User: The target is a PTS EIIB type-1 domain-containing protein from the Terrabacteria group.

Target sequence: MIGKLNLATPGRLGNYTDDNADDSAADAKTEKKADKKADNGQAERIIALLGGRENIVLVDACMTRLRVTVKDPAKVADLAAWKAEGALSLLVKGDGIQAVYGPKADVLKSDINDIL

Starting minibinder sequence: MRERLLDLLLRVLERVGNREFARSLRNKSGREIASEVAAWLDKNYGKSSTAQQAIRQLRSITSSDSSSSDETIIAIVIGAVEIVLEDLDES

In silico complex, binder last:
């Protein structure tokens, strides 16, 4: 097991922990941190594409697309900028913005709403 | 993933009234599907400005990026159809 006896023992005997438990704990946290970091960065950039937090009325998702209502659609970036952030397609109608992201749209909705 | 997305598209199309069209897409490539769905939207919903925007997006995909995967194209087609149908339901 993670065995209490091995906590005090240096891992020089081959199959044992080579660098002690410190590296194992850091690896686990790094993995979770990396996942969260990637999601946060994209969500921040999508908010900027939408003209910033002040421009956003509502962020929703339906199946494969983000559905966003904005105050001023003139502040919303063009399709090329949206594709750079992973959008597959973009449709703007009035103050309604729909960006196709595929199955991850629901995760993006949640990430965006968490930081609004 | 392609087969799941295709099934979803076919179900949507069957619900809105054309089983024969939906079934005709089953064995087609993503580009062929995008082209035929664009024509179908134009024929049935061409008066809607939302439909015209969706049609332009589908046709742009078929002409500007022929190397896109079928999975990607079908997801875009589903999104386009859903946007048009949602707009019609709200009006």
């Amino acid at each position: 097991m993670i065995g209490k006896l091995n906590l005090a023992t240096p891992g020089r005997l081959g199959n044992y922990t080579d660098d002690n438990a410190d590296d194992s704990a850091a690896d686990a946290k790094t993995e979770k941190k990396a996942d969260k970091k990637a999601d946060n960065g994209q969500a921040e950039r999508i908010i900027a594409l939408l003209g910033g937090r002040e421009n956003i009325v509502l962020v929703d998702a339906c199946m494969t697309r983000l559905r966003v209502t904005v105050k001023d659609p003139a502040k919303v970036a063009d399709l090329a900028a949206w594709k750079a952030e992973g959008a597959l397609s973009l449709l703007v109608k009035g103050d309604g913005i729909q960006a196709v992201y595929g199955p991850k749209a629901d995760v993006l909705k949640s990430d965006i709403n968490d930081i609004l | 993933m392609r087969e799941r997305l295709l099934d979803l598209l076919l179900r949507v199309l069957e619900r809105v009234g054309n089983r024969e069209f939906a079934r005709s897409l089953r064995n087609k490539s993503g580009r062929e599907i995008a082209s035929e769905v664009a024509a179908w939207l134009d024929k049935n919903y061409g008066k809607s400005s939302t439909a015209q925007q969706a049609i332009r997006q589908l046709r742009s995909i078929t002409s500007s990026d022929s190397s896109s995967s079928d999975e990607t194209i079908i997801a875009i087609v589903i999104g386009a159809v859903e946007i048009v149908l949602e707009d019609l339901d709200e009006s």

Advisor: Nothing here comes from an assay: all structures and effects on binding are a model's predictions.

User: What do the binder mutations A80L and I83A do?

Advisor: They give a better predicted binder, which becomes the baseline. The starting design has no reliable placement on the target, but now Leu80, in the binder's helix 5, rests against target Leu91, and nearby Ala83 against target Arg65. Adding bulk at one position and trimming it a turn later may help the helix settle, though neither mutation is tested alone.

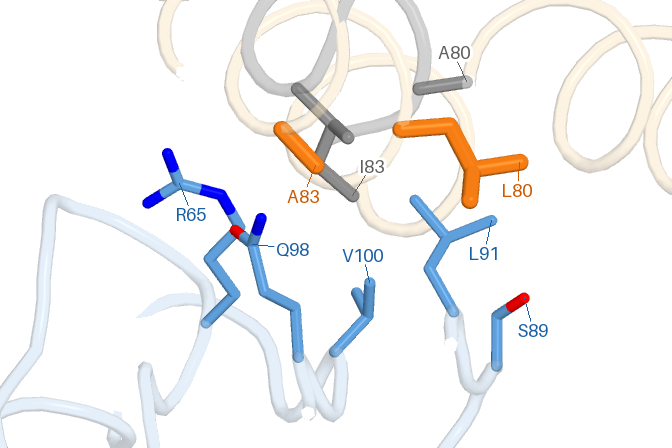
I83A and A80L near target Arg65 and Leu91, with old side chains gray, new ones orange and target residues blue. Only one of the repeated predictions is pictured each time, with dashes for its possible hydrogen bonds; the discussion ignores those that don't recur across predictions.

User: What about adding Q57R, S68Y, D70E and T72Q?

Advisor: The calculation favors this variant, and all four carry forward. In helix 4, Arg57 keeps glutamine's hydrogen bond to the target's Leu90 backbone and trades one to Ser89 for packing against Leu79. Unlike serine, loop residue Tyr68 lies against target Leu88 and hydrogen-bonds to its backbone, plausibly adding an anchor. Binder position 72 still touches that leucine, while 70 stays unengaged.

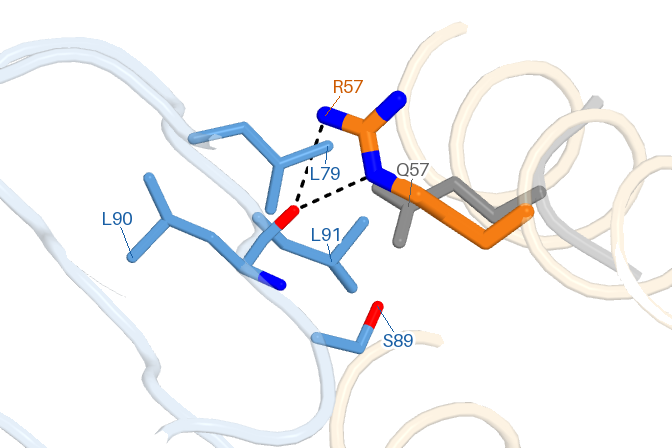
Q57R beside target Leu79, Ser89 and Leu90.

User: How do L8F, R57K and E86D fare?

Advisor: The result is a poorer predicted binder, so the baseline stands. In helix 5, Glu86 forms salt bridges with target Arg65 and Arg67, but the shorter Asp86 reaches only Arg65, a possible cause. Lys57 keeps the backbone hydrogen bond while shifting from target Leu79 to Leu91. Phe8, in helix 1, meets target Met63 as leucine does.

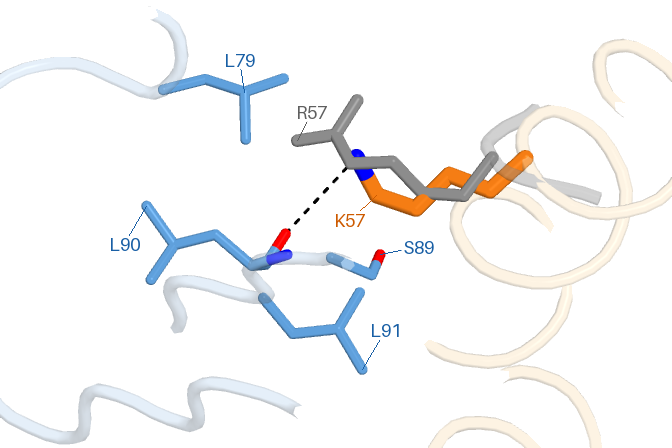
R57K with target Leu79, Leu90 and Leu91.

User: And T50R, Q53I and E82K?

Advisor: By the model, this variant is far less likely to bind, and it is dropped. No dependable pose remains. In the baseline, Glu82 pairs with target Arg65, so a lysine there may be repelled. Isoleucine also lacks the amide with which Gln53 can hydrogen-bond to the target's Val92 backbone, and Arg50 puts a positive charge where threonine grazes target Lys93.

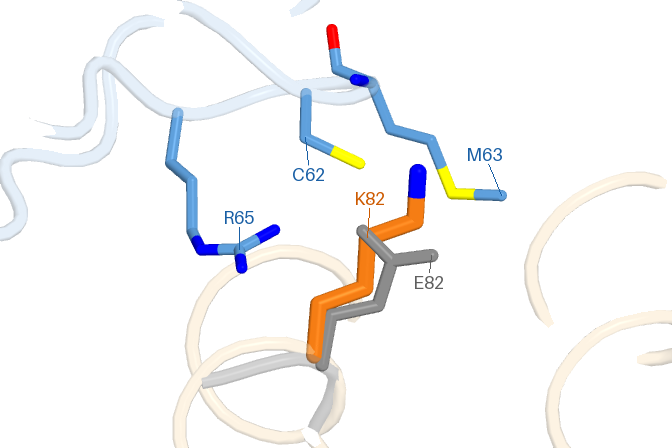
E82K near target Met63 and Arg65, with the variant overlaid on the baseline's pose.

User: What happens with L8S, Q72Y and E82F?

Advisor: They are strongly disfavored by the calculation and are not kept. The model cannot place this binder with confidence. The baseline's Leu8 and Glu82 both touch target Met63, and Gln72 touches target Leu88. Serine offers less nonpolar surface, and phenylalanine cannot replace the salt bridge to target Arg65, so several losses may combine.

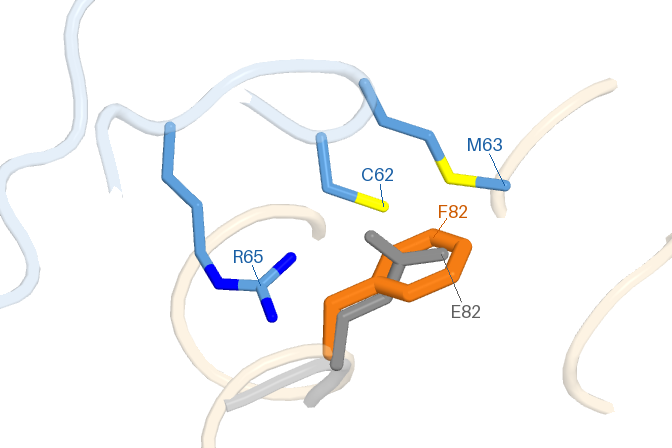
E82F superimposed on the baseline's pose, beside target Met63 and Arg65.

User: Suppose the mutations are S60M, E82D and D89A.

Advisor: That makes a better predicted binder and a new baseline. Asp82 preserves the salt bridge to target Arg65 and the contact with Met63, and both it and binder Ala83 now pack against the arginine. The shorter acid may allow a closer fit. Met60, in helix 4, brushes target Lys83 where serine has no lasting contact, and position 89 stays off the interface.

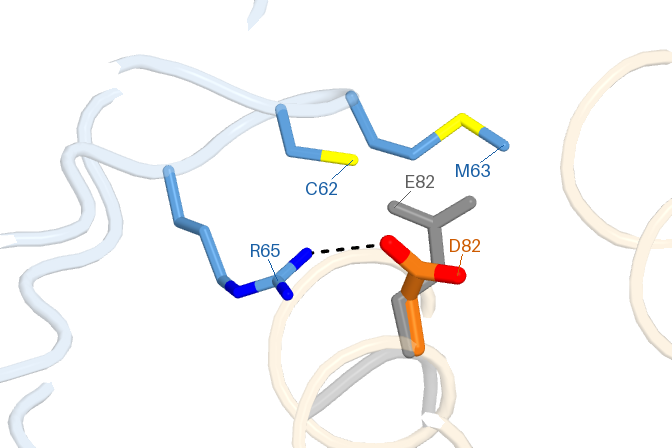
E82D with target Cys62, Met63 and Arg65.

User: What comes of D42E, S67N and G79S?

Advisor: This is a much poorer predicted binder, and it is set aside. In helix 5, Gly79 hydrogen-bonds to target Thr64 through its backbone; Ser79 also bonds to Thr64 and adds packing with target Arg65 and Val100. However, binder Ala83 and Asp87 stop packing against target Arg65 and Lys93, respectively, suggesting a shifted helix. Positions 42 and 67 have no stable contacts either way, and the responsible mutation is unclear.

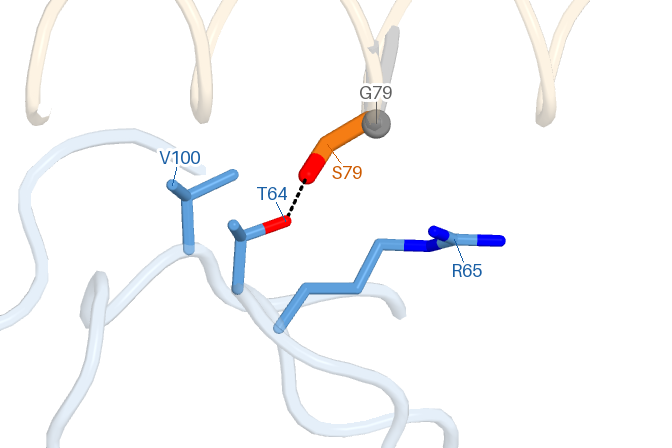
G79S near target Thr64, Arg65 and Val100, with the old binder overlaid on the new pose.

User: How about Q53M, R57N and I78S?

Advisor: The calculation heavily disfavors them, leaving the baseline in place. Met53 and Asn57 lose helix 4's hydrogen bonds to the target backbone at Val92 and Leu90, although Asn57 finds target Ser89. In helix 5, Ile78 covers target Met63 and Thr64, whereas the small, polar Ser78 only skims Thr64. Loosening both helices together may explain the size of the drop.

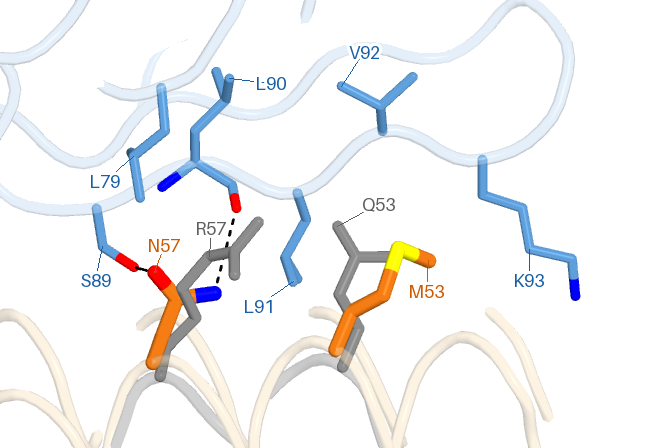
R57N and Q53M along target Ser89, Leu90, Leu91 and Val92.

User: What is the effect of V12R, R57T and D87I?

Advisor: Binding is less likely, by the model, so none is retained. Ile87, in helix 5, still touches target Lys93 but cannot form aspartate's salt bridge. The short Thr57 gives up target Leu79 and the Leu90 backbone, and Arg12, in helix 1, makes less contact with target Met63 than valine does. New contacts from binder Met1 to target Pro103 and binder Thr50 to target Leu91 apparently do not compensate.

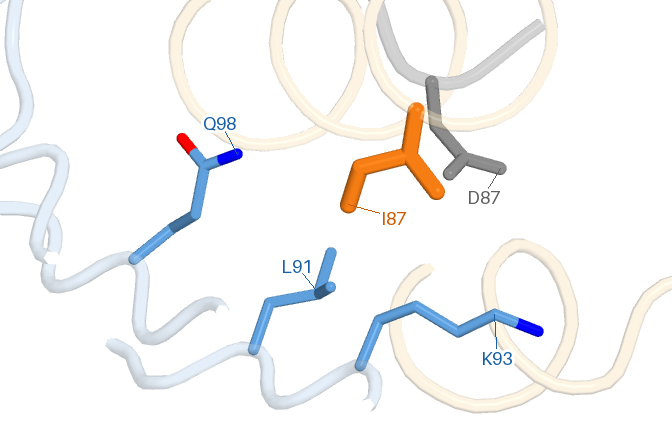
D87I beside target Leu91, Lys93 and Gln98.

User: And Q53V, A75Q and E90D?

Advisor: These yield a far poorer predicted binder, and the baseline holds. Val53 keeps target Leu91 but loses the hydrogen bond to Val92. In helix 5, Gln75 meets target Leu88 instead of Thr64, which alanine both touches and binds through its backbone. Binder Ile78 and Gly79 let go of Thr64 too, so the longer side chain may displace this stretch. Position 90 remains unengaged.

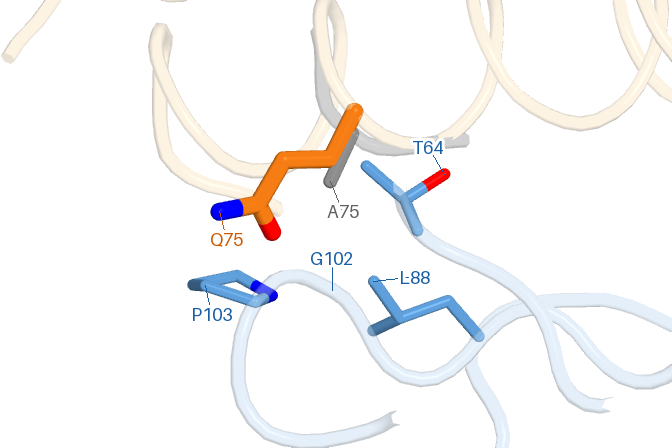
A75Q among target Thr64, Leu88 and Gly102.

User: Where do V12A, Q53H and I76A lead?

Advisor: To a variant that the model finds much less likely to bind, so it is discarded. Its placement is uncertain. In the baseline, Val12 and Ile76 lie against target Met63 and Leu88, respectively, and alanines probably leave those hydrophobic contacts underfilled. Histidine may also fail to reproduce Gln53's hydrogen bond to the target backbone.

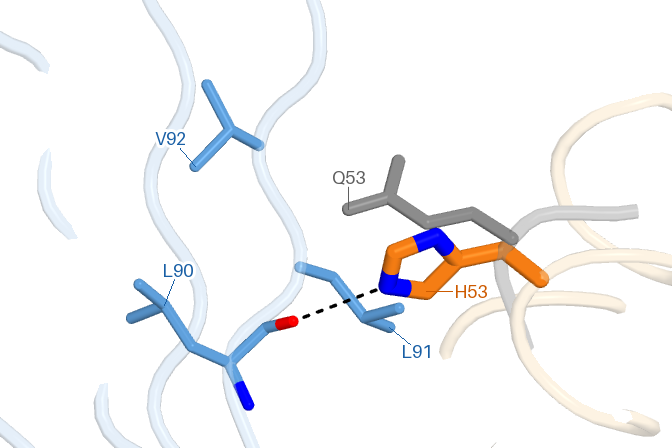
Q53H with target Leu90, Leu91 and Val92.

User: What do L8F, Q72N and I78M do?

Advisor: They are disfavored by the calculation and left behind. Phe8 and Asn72 keep their target partners, Met63 and Leu88, but Met78 loses isoleucine's hold on target Met63 and Thr64. Binder Val12 and Asp82 also leave Met63. A flexible methionine may support this patch less well than a branched side chain.

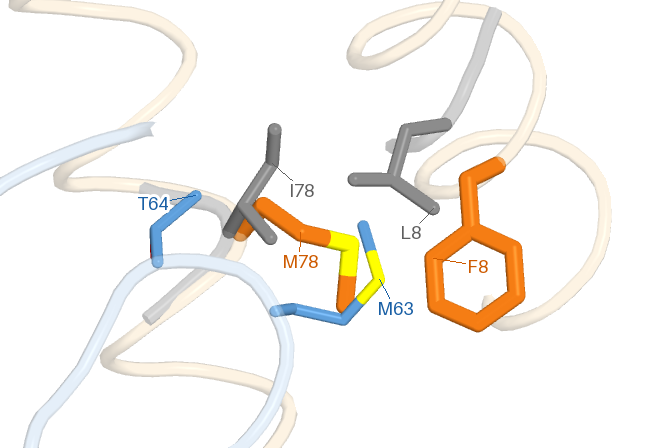
I78M and L8F near target Met63 and Thr64.

User: How do M1S, T50L and I78F compare?

Advisor: This variant is more likely to bind, by the model, and becomes the baseline. In helix 4, Leu50 packs against target Leu91, which threonine only grazes, while Phe78 maintains contact with target Met63 and Thr64. Position 1 stays unengaged. Better hydrophobic coverage may outweigh the loss of helix 1 contacts from Leu5 and Val12 and of binder Ala75's backbone hydrogen bond to target Thr64.

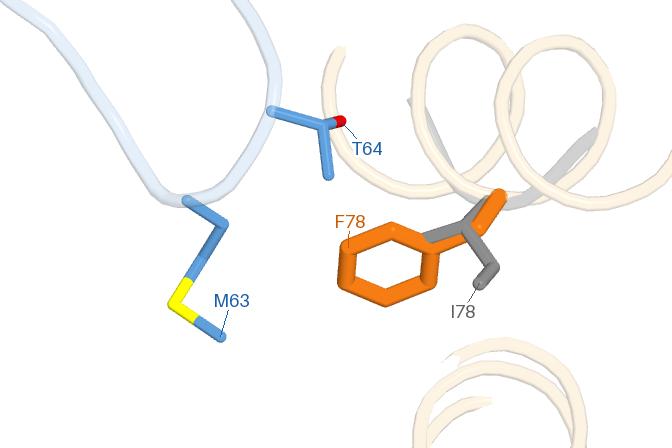
I78F by target Met63 and Thr64, with the old binder superimposed on the new pose.

User: What about E36L, A75I and G79S?

Advisor: The calculation favors them, and they join the baseline. Ala75 and Gly79 make only glancing contacts at this stage. Ile75 now packs against target Leu88 and Gly102, while Ser79 hydrogen-bonds to target Thr64 and meets Arg65 and Val100. Binder Asp82 loses its packing with Arg65, and position 36 has no target partner. Since G79S also appears in a strongly disfavored variant, its value may depend on the surrounding residues.

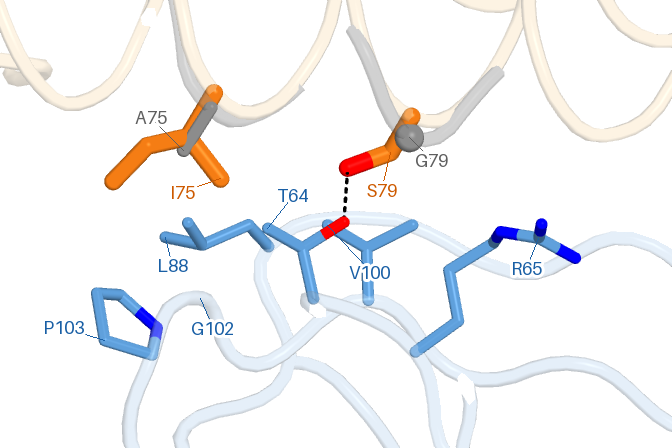
A75I and G79S with target Thr64, Arg65, Leu88, Val100 and Gly102.

User: What follows from N18D, S35A and K47R?

Advisor: The variant is about as likely to bind, by the model, so the baseline stays. Binder positions 18 and 47 lie in loops and 35 in helix 3. None holds a target contact before or after, which fits the unchanged outcome.

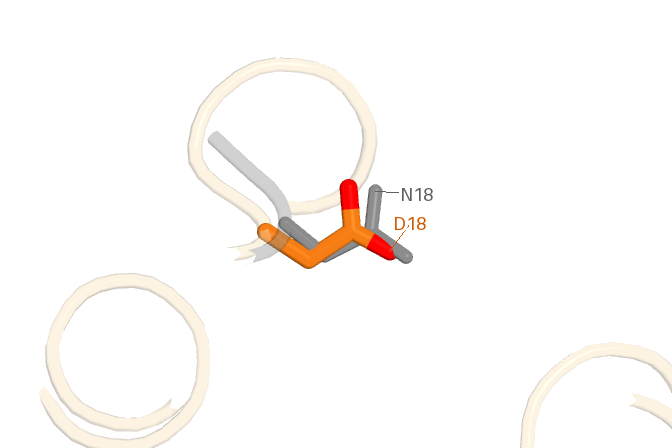
N18D, with no target residue near enough to be drawn.

User: And K47E, R57N and D82E?

Advisor: They are neither favored nor disfavored, and are not adopted. Asn57 exchanges target Leu79 for a hydrogen bond to Ser89 and, unlike in the earlier R57N variant, keeps the bond to the Leu90 backbone. Glu82 retains the salt bridge to target Arg65, and position 47 remains unengaged. Preserving those polar links may be enough, even though binder Gln53 slips off target Leu91.

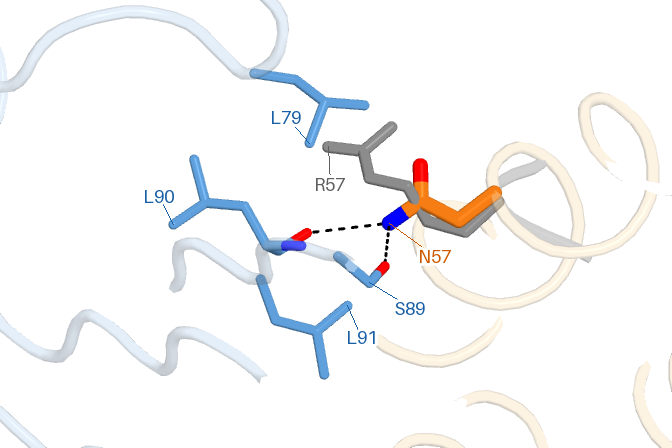
R57N beside target Leu79, Ser89 and Leu90.

User: How does the variant with Y68I, I75T and D82R do?

Advisor: It is a much poorer predicted binder and is rejected. Ile68 loses both of tyrosine's interactions with target Leu88. Arg82 replaces a salt bridge with a like charge beside target Arg65, probably at a cost. Thr75 keeps target Leu88 but swaps Gly102 for Thr64, and binder Gln53 stops packing against target Leu91. The individual effects cannot be separated.

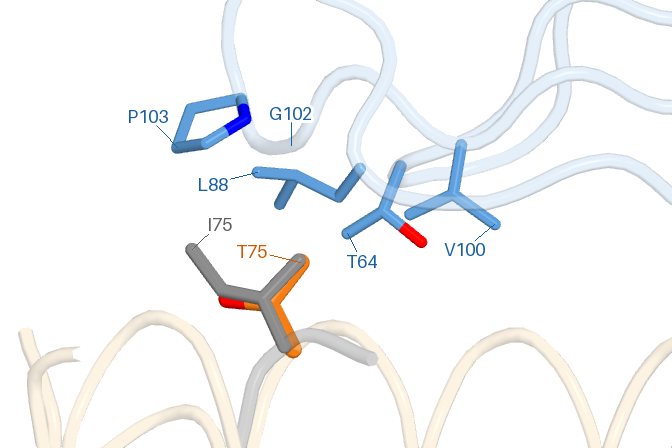
I75T among target Thr64, Leu88 and Gly102.

User: What happens with L50V, D82E and A83V?

Advisor: The result is an about equally good predicted binder, so the baseline is unchanged. Val50 touches target Lys93 instead of Leu91, while Val83 adds target Leu91 and Gln98 to alanine's contact with Arg65. Glu82 preserves the salt bridge. Gains and losses in packing may roughly cancel.

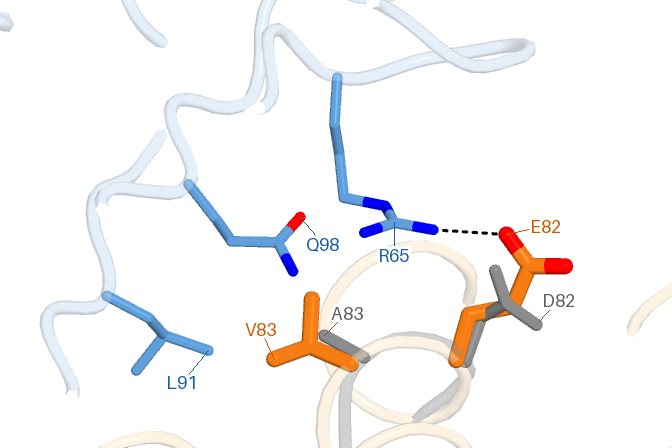
A83V and D82E near target Arg65, Leu91 and Gln98, with the old binder overlaid on the new pose.

User: Which design is best overall?

Advisor: The baseline reached with E36L, A75I and G79S. It also carries M1S, T50L, Q57R, S60M, S68Y, D70E, T72Q, I78F, A80L, E82D, I83A and D89A. It is a far better predicted binder than the start, with a confidently modelled interface.

Final sequence: SRERLLDLLLRVLERVGNREFARSLRNKSGREIASLVAAWLDKNYGKSSLAQQAIRRLRMITSSDSSYSEEQIIIIVFSLVDAVLEDLAES

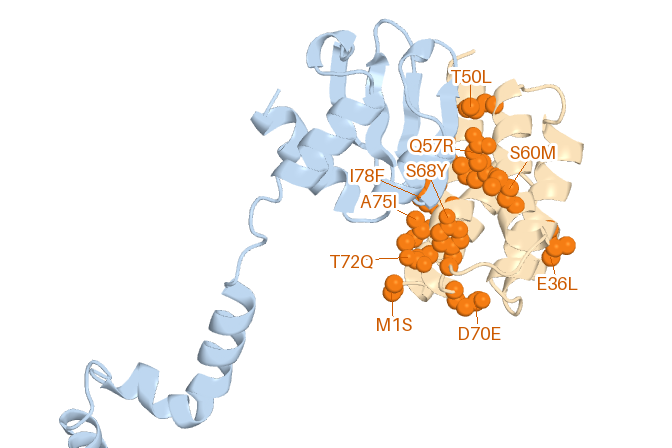
The final complex, with the target pale blue, the binder pale orange and side chains that differ from the start as orange spheres.

User: What does this target want from a binder?

Advisor: The predictions favor an interface built on binder helices 4 and 5 and the loop between them, although mutations always come in groups, so individual roles are inferred. Acids at binder positions 82, 86 and 87 complement target Arg65, Arg67 and Lys93. Either acid serves at 82, while glutamate at 86 reaches both arginines.

They also favor covering the target's hydrophobic side chains: Leu91 with binder Leu50 and Leu80, Leu79 with binder Arg57 and Met60, Met63 with binder Phe78, and Leu88 with binder Tyr68, Gln72, Ile75 and Ile76. Binder Gln53, Arg57 and Tyr68 add hydrogen bonds to the backbone of a target strand, and asparagine can serve at 57 when that bond survives. Compact residues fit beside target Arg65: alanine or valine at 83 and, in the final setting, serine at 79.

The calculation disfavors variants that remove or reverse the acidic charges, replace Gln53 or Tyr68, shrink hydrophobic contacts, or put serine or methionine at 78 or glutamine at 75. The one variant confined to positions off the interface leaves predicted binding about the same.